The target is a stress-response A/B barrel domain-containing protein from Aquimarina.

Target sequence: MIKGKLIHTVFFWLNNPDNDKERKTFEQGVSRLLNECEHITSSHLGTPAKTTKRPVIDTSYTYCIVVTFESIKEHDLYQEDPIHLKFIEENKNLWKKVQIYDSSSL

Starting nanobody, numbered sequentially along the chain: EVQLVESGGGVVQPGGSLRLSCAASGFTYEMLVDYWYRQAAGIERELIAAISSSGIILYVDSVKGRFTISRDNSENTMYLQMNSLRAEDTGLYYCARLYYDPSFPDFFQGIKVSWGQGTLVTVSS

Computed backbone of the complex, before any changes:
Amino acid sequence: MIKGKLIHTVFFWLNNPDNDKERKTFEQGVSRLLNECEHITSSHLGTPAKTTKRPVIDTSYTYCIVVTFESIKEHDLYQEDPIHLKFIEENKNLWKKVQIYDSSSL
Amino acid sequence: EVQLVESGGGVVQPGGSLRLSCAASGFTYEMLVDYWYRQAAGIERELIAAISSSGIILYVDSVKGRFTISRDNSENTMYLQMNSLRAEDTGLYYCARLYYDPSFPDFFQGIKVSWGQGTLVTVSS
């Protein structure tokens, strides 16, 4: 079972996904965010997995980030956390698109 | 037009105290976070404290227990109370405000920062 009752899944499409320097900058920024923010129950940072291709699999994104929380309260504290907002301001020029899916455990 | 003005810097002995102010004016956008940064000679600005619009407070380890950030919303002013000052606290202290400009179609692109000019703090032994 995944720990946390709220799952915050974020997909990033970078402007220059083949640029190694920009990828390292983004990864360092996300790693700092996930290590320093106190409201997170668990987290994942990844790239499209090389599973067998199927029509229902979307591999167009650059990074997938999953953050889990105990509740909506912890999610809202994370969203307003100065560490989280600093990450956005510093790195927003690296990406062209963000897609978010928030789900509550049944 | 957002303007940030720091004040309260000066010369103080080790162990002394100073209270810095950051007054915001011309502000029409949603404030997200107010920050204090400091810059010692020859190094980059470093974040030392922050306070969010909801009151979430952050301190870096080097100032925890000695510095206190606060905000007076009725005066649109942020403060930094600095106690037990040390020589290594000498530097130029900047405030910064992160705000949201809704004229941008993308929320992330609408997040903007404004900086003050800085106020000098000198702790002389």
């Amino acid at each position: 079972m995944i720990k946390g009752k709220l799952i915050h899944t974020v997909f990033f499409w970078l402007n220059n996904p083949d640029n190694d320097k920009e990828r390292k900058t983004f990864e360092q920024g996300v790693s700092r965010l996930l290590n320093e923010c106190e409201h997170i129950t668990s987290s994942h940072l990844g790239t499209p997995a090389k599973t067998t291709k199927r029509p229902v699999i979307d591999t167009s994104y650059t990074y997938c980030i999953v953050v889990t929380f105990e509740s909506i309260k912890e999610h809202d504290l994370y969203q307003e956390d100065p560490i989280h907002l600093k990450f956005i301001e510093e790195n927003k020029n690296l990406w062209k698109k963000v897609q978010i899916y928030d789900s509550s455990s049944l | 037009e957002v303007q940030l003005v720091e004040s309260g810097g000066g010369v103080v002995q080790p162990g002394g105290s100073l209270r810095l102010s950051c007054a915001a004016s011309g502000f029409t956008y949603e404030m997200l976070v107010d920050y204090w940064y400091r810059q010692a000679a020859g190094i980059e600005r470093e974040l030392i404290a922050a306070i969010s619009s909801s009151g979430i407070i952050l301190y870096v380890d080097s100032v925890k227990g000695r510095f206190t950030i606060s905000r007076d919303n009725s005066e649109n002013t942020m403060y930094l109370q600095m106690n037990s000052l040390r020589a290594e606290d000498t530097g130029l202290y900047y405030c910064a405000r992160l705000y949201y400009d809704p004229s941008f179609p993308d929320f992330f692109q609408g997040i903007k920062v404004s900086w003050g000019q800085g106020t000098l703090v000198t702790v002389s032994s």

All structures and binding effects described here are computed predictions, not measurements.

Does the F108->Q variant retain less affinity for the target than the starting design?

Result: No, its predicted affinity is about the same. In CDR3, F108 rests against the target's I88, W95 and V98. Glutamine keeps the first two contacts and hydrogen bonds to W95, which may offset losing V98 and a backbone hydrogen bond from binder Q109 to target K92. The start remains the working design.

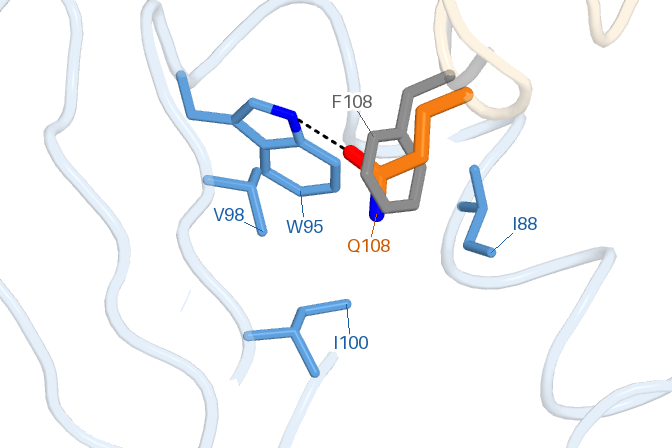
F108->Q, with the old side chain gray, the new one orange, and target residues I88, W95, V98 and I100 blue. Each close-up shows one of several predicted models, with close polar atoms joined by dashes; some don't hold up in repeat predictions, and the text doesn't count them.

Is it true that L98->I would leave binding unaffected?

Result: No, binding is predicted to rise, and the mutation joins the working design. Either side chain at this CDR3 position meets the target's helical L85 and E89, but with isoleucine, binder L32 also reaches L85. Branching nearer the backbone may let these nonpolar groups fit together better.

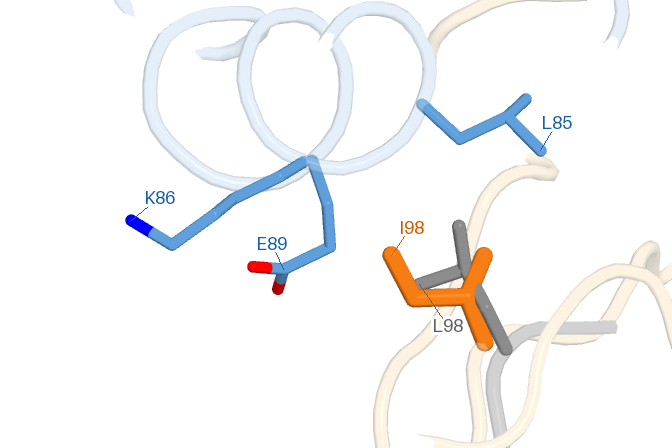
L98->I beside target L85, K86 and E89.

What is the predicted consequence of L32->I + Y35->F for target engagement?

Result: Probably far weaker engagement, with no reliable bound structure. In the working design's CDR1, L32 touches target L85, while Y35 lies against target P82 and K86 and hydrogen bonds to their backbone. Phenylalanine lacks the hydroxyl for those bonds, a plausible cost, though this trial cannot separate the two mutations.

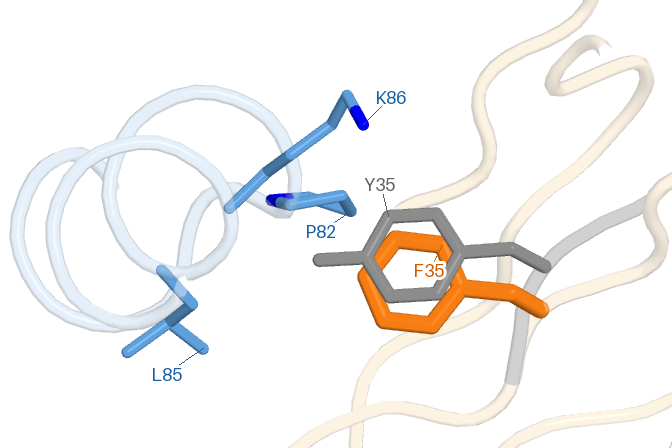
Y35->F with target P82, L85 and K86.

How is the thermodynamic favourability of binding affected by Y35->L?

Result: It is predicted to go down. Leucine keeps no consistent contact with the target, giving up tyrosine's packing and hydrogen bonds at P82 and K86. It has no polar tip and is probably too short to span the gap.

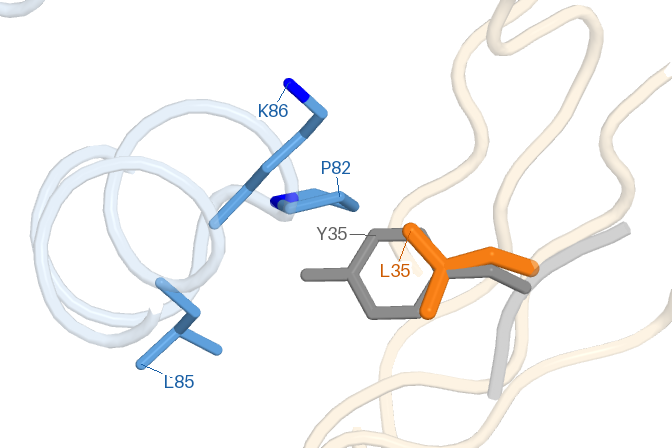
Y35->L near target P82, L85 and K86.

Does the L58->Y + K112->Q variant retain less affinity than the working design?

Result: No, it is predicted to hold more, and both mutations are kept. In CDR2, tyrosine takes over leucine's contact with target I83, offering a broader surface. In CDR3, glutamine removes a positive charge close to target K92 and only grazes that residue and E89. Better packing, reduced repulsion or both could be responsible.

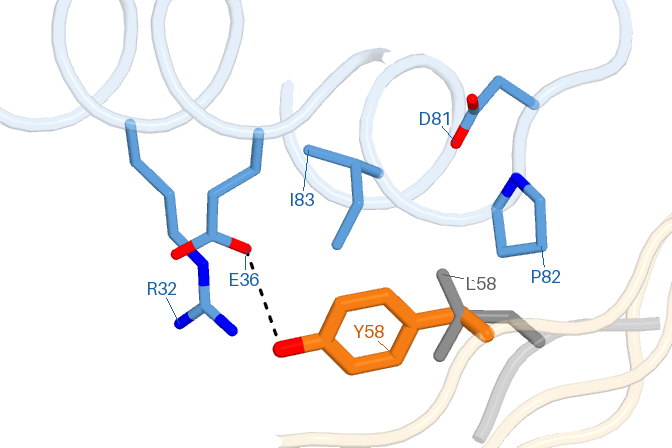
L58->Y among target R32, E36, D81, P82 and I83.

Would V33->A leave binding to the target unaffected?

Result: No, modelled binding rises, and the working design takes on A33. This CDR1 residue keeps its contact with target P82 but lets go of L85. Elsewhere, binder I56 gains target D81, and binder Y35 loses its hydrogen bond to the K86 backbone. A smaller side chain may let the nanobody settle more comfortably around P82, outweighing those losses.

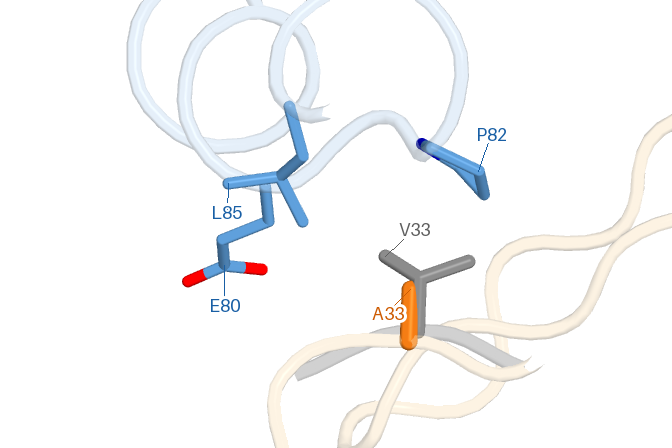
V33->A beside target E80, P82 and L85.

What is S52->T expected to do to target engagement?

Result: Probably weaken it greatly. Both serine and threonine touch target P82 from CDR2, but other contacts disappear: binder A33 with target P82, binder Y35 with target K86, and binder I56 with target L77. Threonine's extra methyl group, close to the backbone, may wedge the surfaces apart.

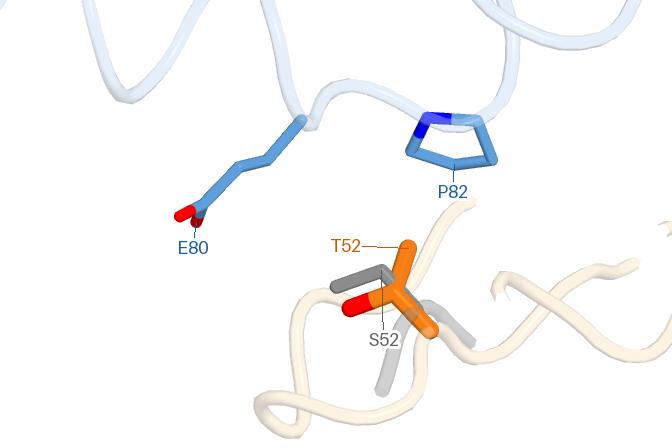
S52->T next to target E80 and P82.

How does S52->N affect the thermodynamic favourability of binding?

Result: It is essentially unaffected in the prediction, so S52 stays. Asparagine keeps the contact with target P82 and adds a hydrogen bond to the E80 backbone, while binder I56 loses target D81. Since this larger residue is tolerated, threonine's difficulty seems to lie in its shape more than its size.

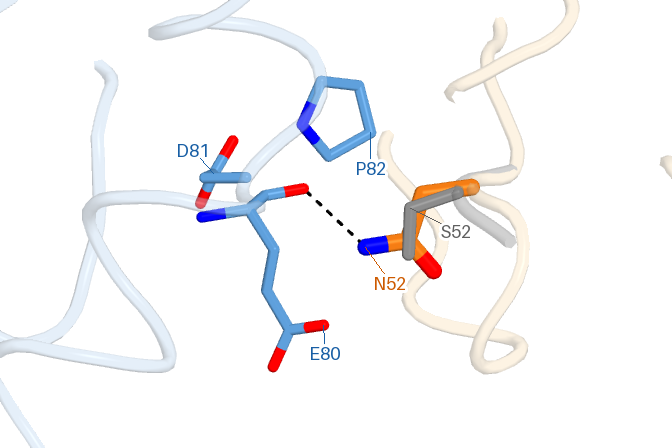
S52->N with target E80, D81 and P82.

Does the V113->H variant retain less affinity than the working design?

Result: Yes, it is predicted to retain less. Valine in CDR3 leans on target E89, and histidine does the same while adding a hydrogen bond to it. The contacts do not explain the decline.

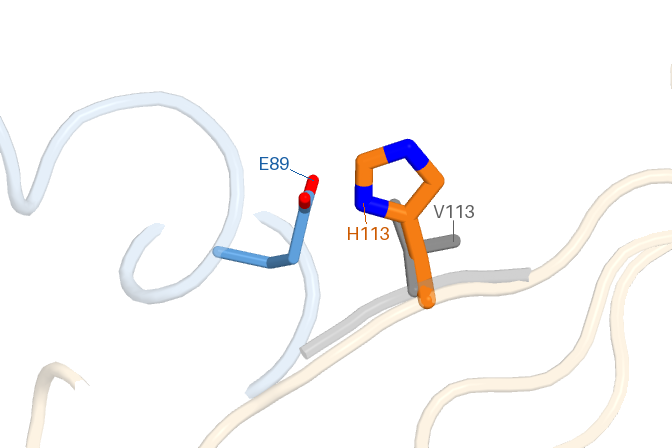
V113->H beside target E89.

Is it true that I111->K would leave binding unaffected?

Result: No, predicted binding drops steeply, and the variant cannot be placed on the target with confidence. I111 in CDR3 sits against target I88 and E89, and its backbone hydrogen bonds to target K92. Lysine would bring a charge onto nonpolar I88 and close to the like charge of K92, both likely penalties.

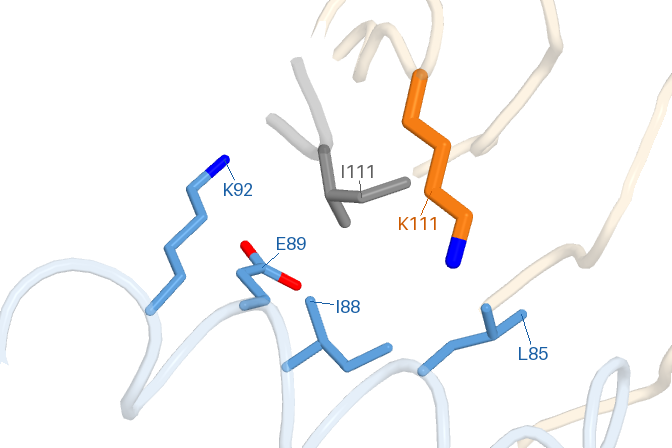
I111->K among target L85, I88, E89 and K92.

What consequence is predicted for target engagement with I56->N?

Result: Probably no real change, and I56 is retained. Isoleucine in CDR2 spans target L77, E80, D81 and P82, whereas asparagine touches only P82. The other contacts apparently add little.

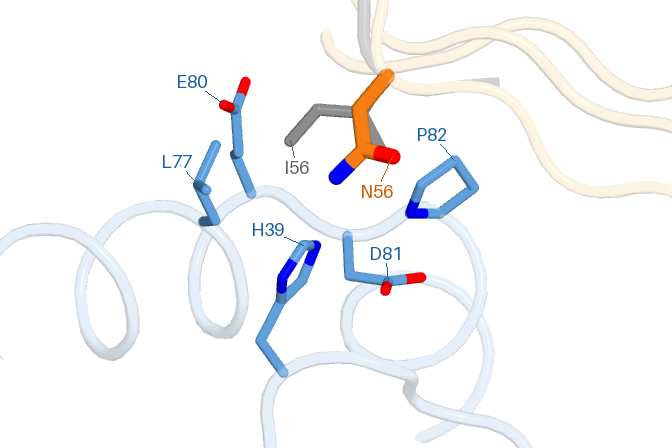
I56->N with target H39, L77, E80, D81 and P82.

How is the thermodynamic favourability of binding affected by F108->L?

Result: It is computed to be about the same, so F108 stays. Leucine covers the same nonpolar target patch of I88, W95 and V98, although binder Q109 loses a hydrogen bond to target N93. Together with the glutamine trial, this suggests that no aromatic ring is required here.

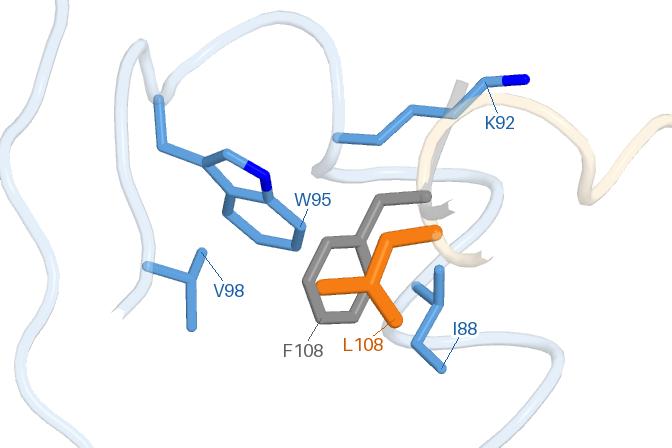
F108->L near target I88, K92, W95 and V98.

Does the A33->I variant hold less affinity than the working design?

Result: Yes, far less is predicted, and no dependable complex emerges. Alanine fits against target P82 with just a methyl group. With alanine ahead of valine and isoleucine far behind alanine, the likely explanation is a lack of room beside the proline ring.

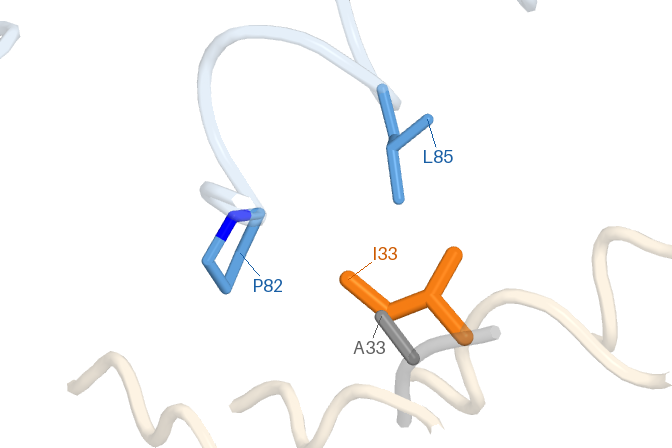
A33->I beside target P82 and L85.

Would the reversal I98->L leave binding unaffected?

Result: No, binding is expected to drop. Leucine adds target K86 to the contacts with L85 and E89, but binder L32 parts from L85, binder L47 parts from K86, and binder Q109 loses its hydrogen bond to target N93. As before, isoleucine seems to help by supporting the contacts of other residues.

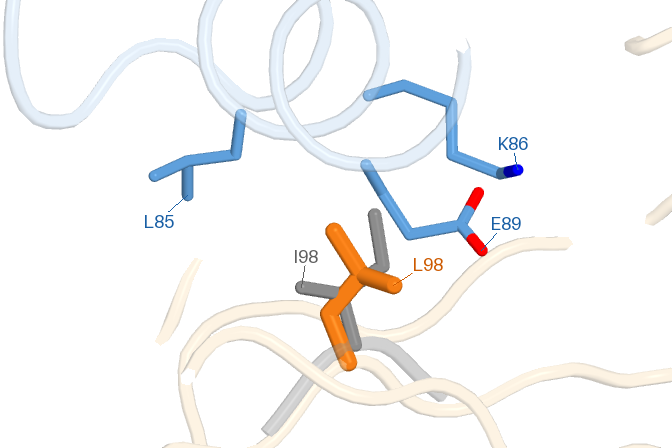
I98->L with target L85, K86 and E89.

What is the predicted consequence of Y35->M for target engagement?

Result: Probably weaker engagement. Methionine still reaches target P82 and K86, but the hydrogen bond to the P82 backbone is gone, and binder I98 loses touch with target E89. Reach alone appears not to replace tyrosine's rigid ring and hydroxyl.

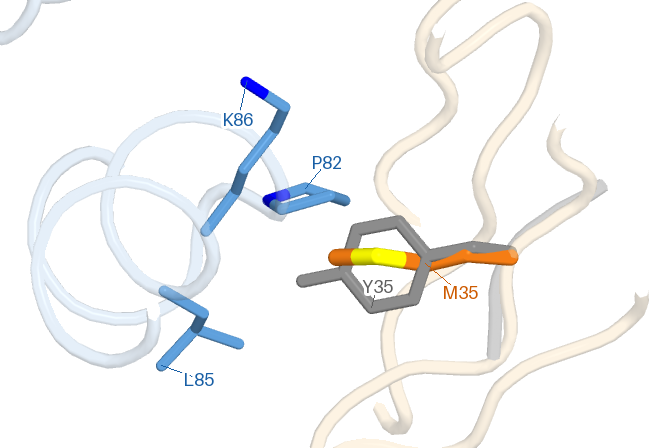
Y35->M near target P82, L85 and K86.

How does L32->P + I111->F affect the thermodynamic favourability of binding?

Result: It falls sharply in the prediction, leaving no trustworthy binding mode. In the working design, L32 meets target L85, and I111 meets target I88, E89 and K92. Proline could distort CDR1, and phenylalanine could be too bulky against the helix, but neither effect is isolated.

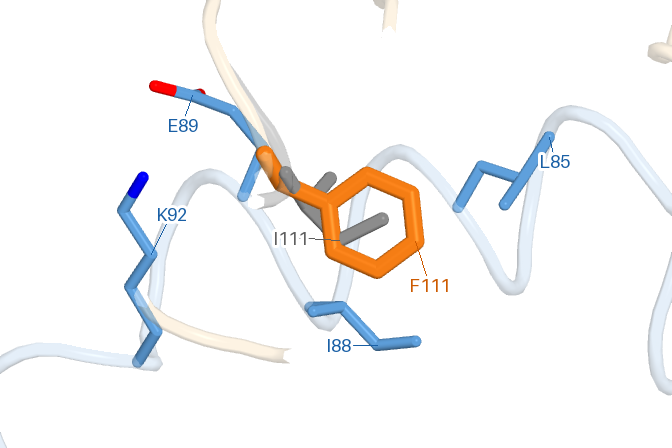
I111->F, with the variant laid onto the earlier design's pose, beside target L85, I88, E89 and K92.

Does the Y35->L + I98->G variant retain less affinity than the working design?

Result: Yes, its predicted affinity is far lower, and its position on the target is uncertain. Leucine cannot make tyrosine's hydrogen bond to target P82, and glycine has no side chain to cover target L85 and E89. Y35->L alone costs less in an earlier working design, which suggests that the glycine adds to the damage.

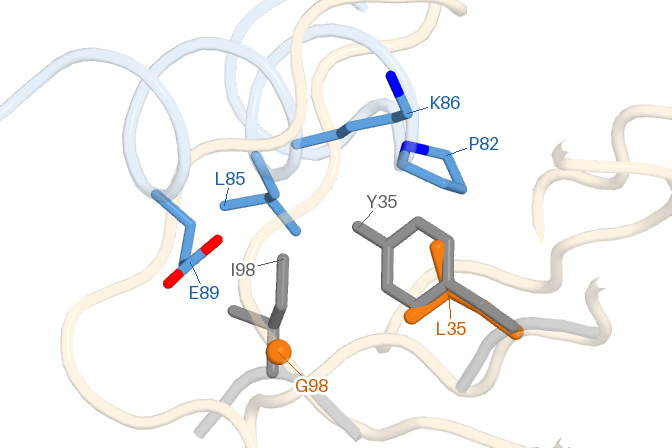
Y35->L + I98->G laid onto the earlier design's pose, with target P82, L85, K86 and E89.

Is it true that Y35->R would leave binding unaffected?

Result: No, predicted binding drops greatly, with no convincing bound arrangement. Arginine can donate hydrogen bonds, but it replaces the ring lying on target P82 and K86 with a flexible, positively charged chain that K86 may repel.

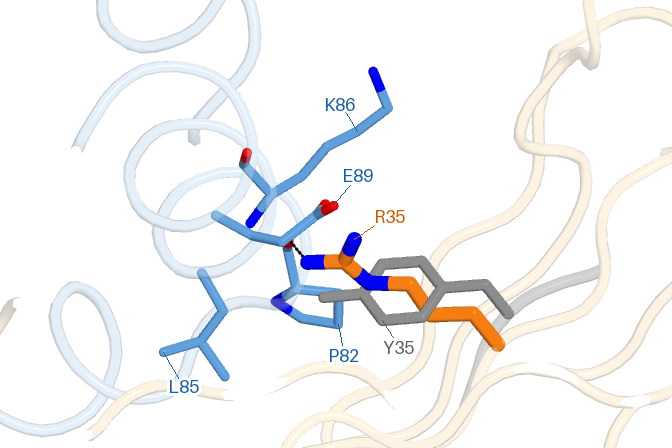
Y35->R among target P82, L85, K86 and E89.

What is S54->K expected to do to target engagement?

Result: Probably leave it about the same, so S54 stays. Serine in CDR2 hydrogen bonds to target E80, while lysine simply rests against it. The opposite charges bring no evident gain, perhaps because water screens them.

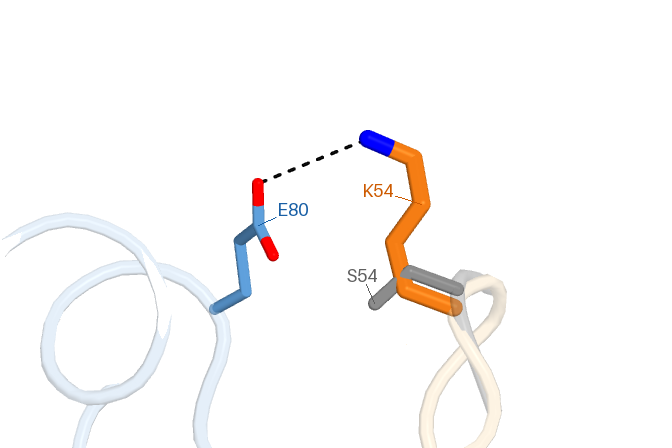
S54->K next to target E80.

Which design is best overall?

The best carries V33->A + L58->Y + L98->I + K112->Q. It is predicted to bind far better than the start, and its interface is modelled with confidence.

Its sequence: EVQLVESGGGVVQPGGSLRLSCAASGFTYEMLADYWYRQAAGIERELIAAISSSGIIYYVDSVKGRFTISRDNSENTMYLQMNSLRAEDTGLYYCARIYYDPSFPDFFQGIQVSWGQGTLVTVSS

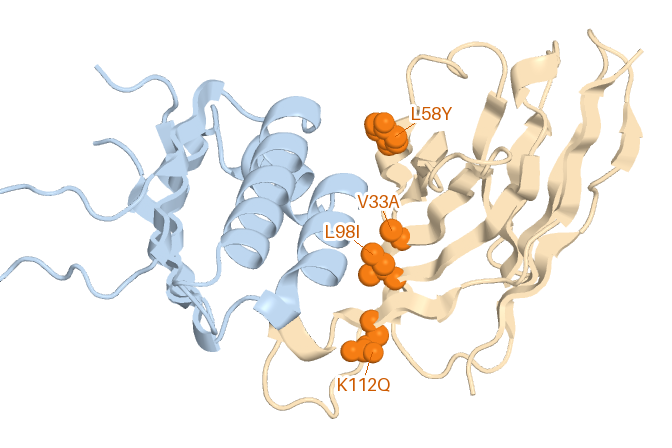
The whole final complex, with the target pale blue, the binder pale orange and the side chains that differ from the start as orange spheres.

What does this target want from a binder?

The predictions favor a close, largely nonpolar fit along the target's helical surface from P82 to K92. Around target P82, they favor small binder residues, alanine at 33 and serine at 52 (where asparagine also serves), with tyrosine at 35 supplying both packing and a hydrogen bond to the target backbone. Over target L85, I88 and E89, they favor the binder's branched I98, I111 and V113. Tyrosine at binder position 58, against target I83, and neutral glutamine at 112, near target K92, are favored as a pair. Binder positions 54, 56 and 108 tolerate the substitutions tried.

The changes to avoid in the binder are added bulk at 33, threonine at 52, replacement of Y35, leucine at 98, histidine at 113, and positive charge at 35 or 111, near the target's lysines. In these predictions, an extra contact or hydrogen bond does not by itself improve binding, and how well a side chain fits among its neighbours appears to matter more.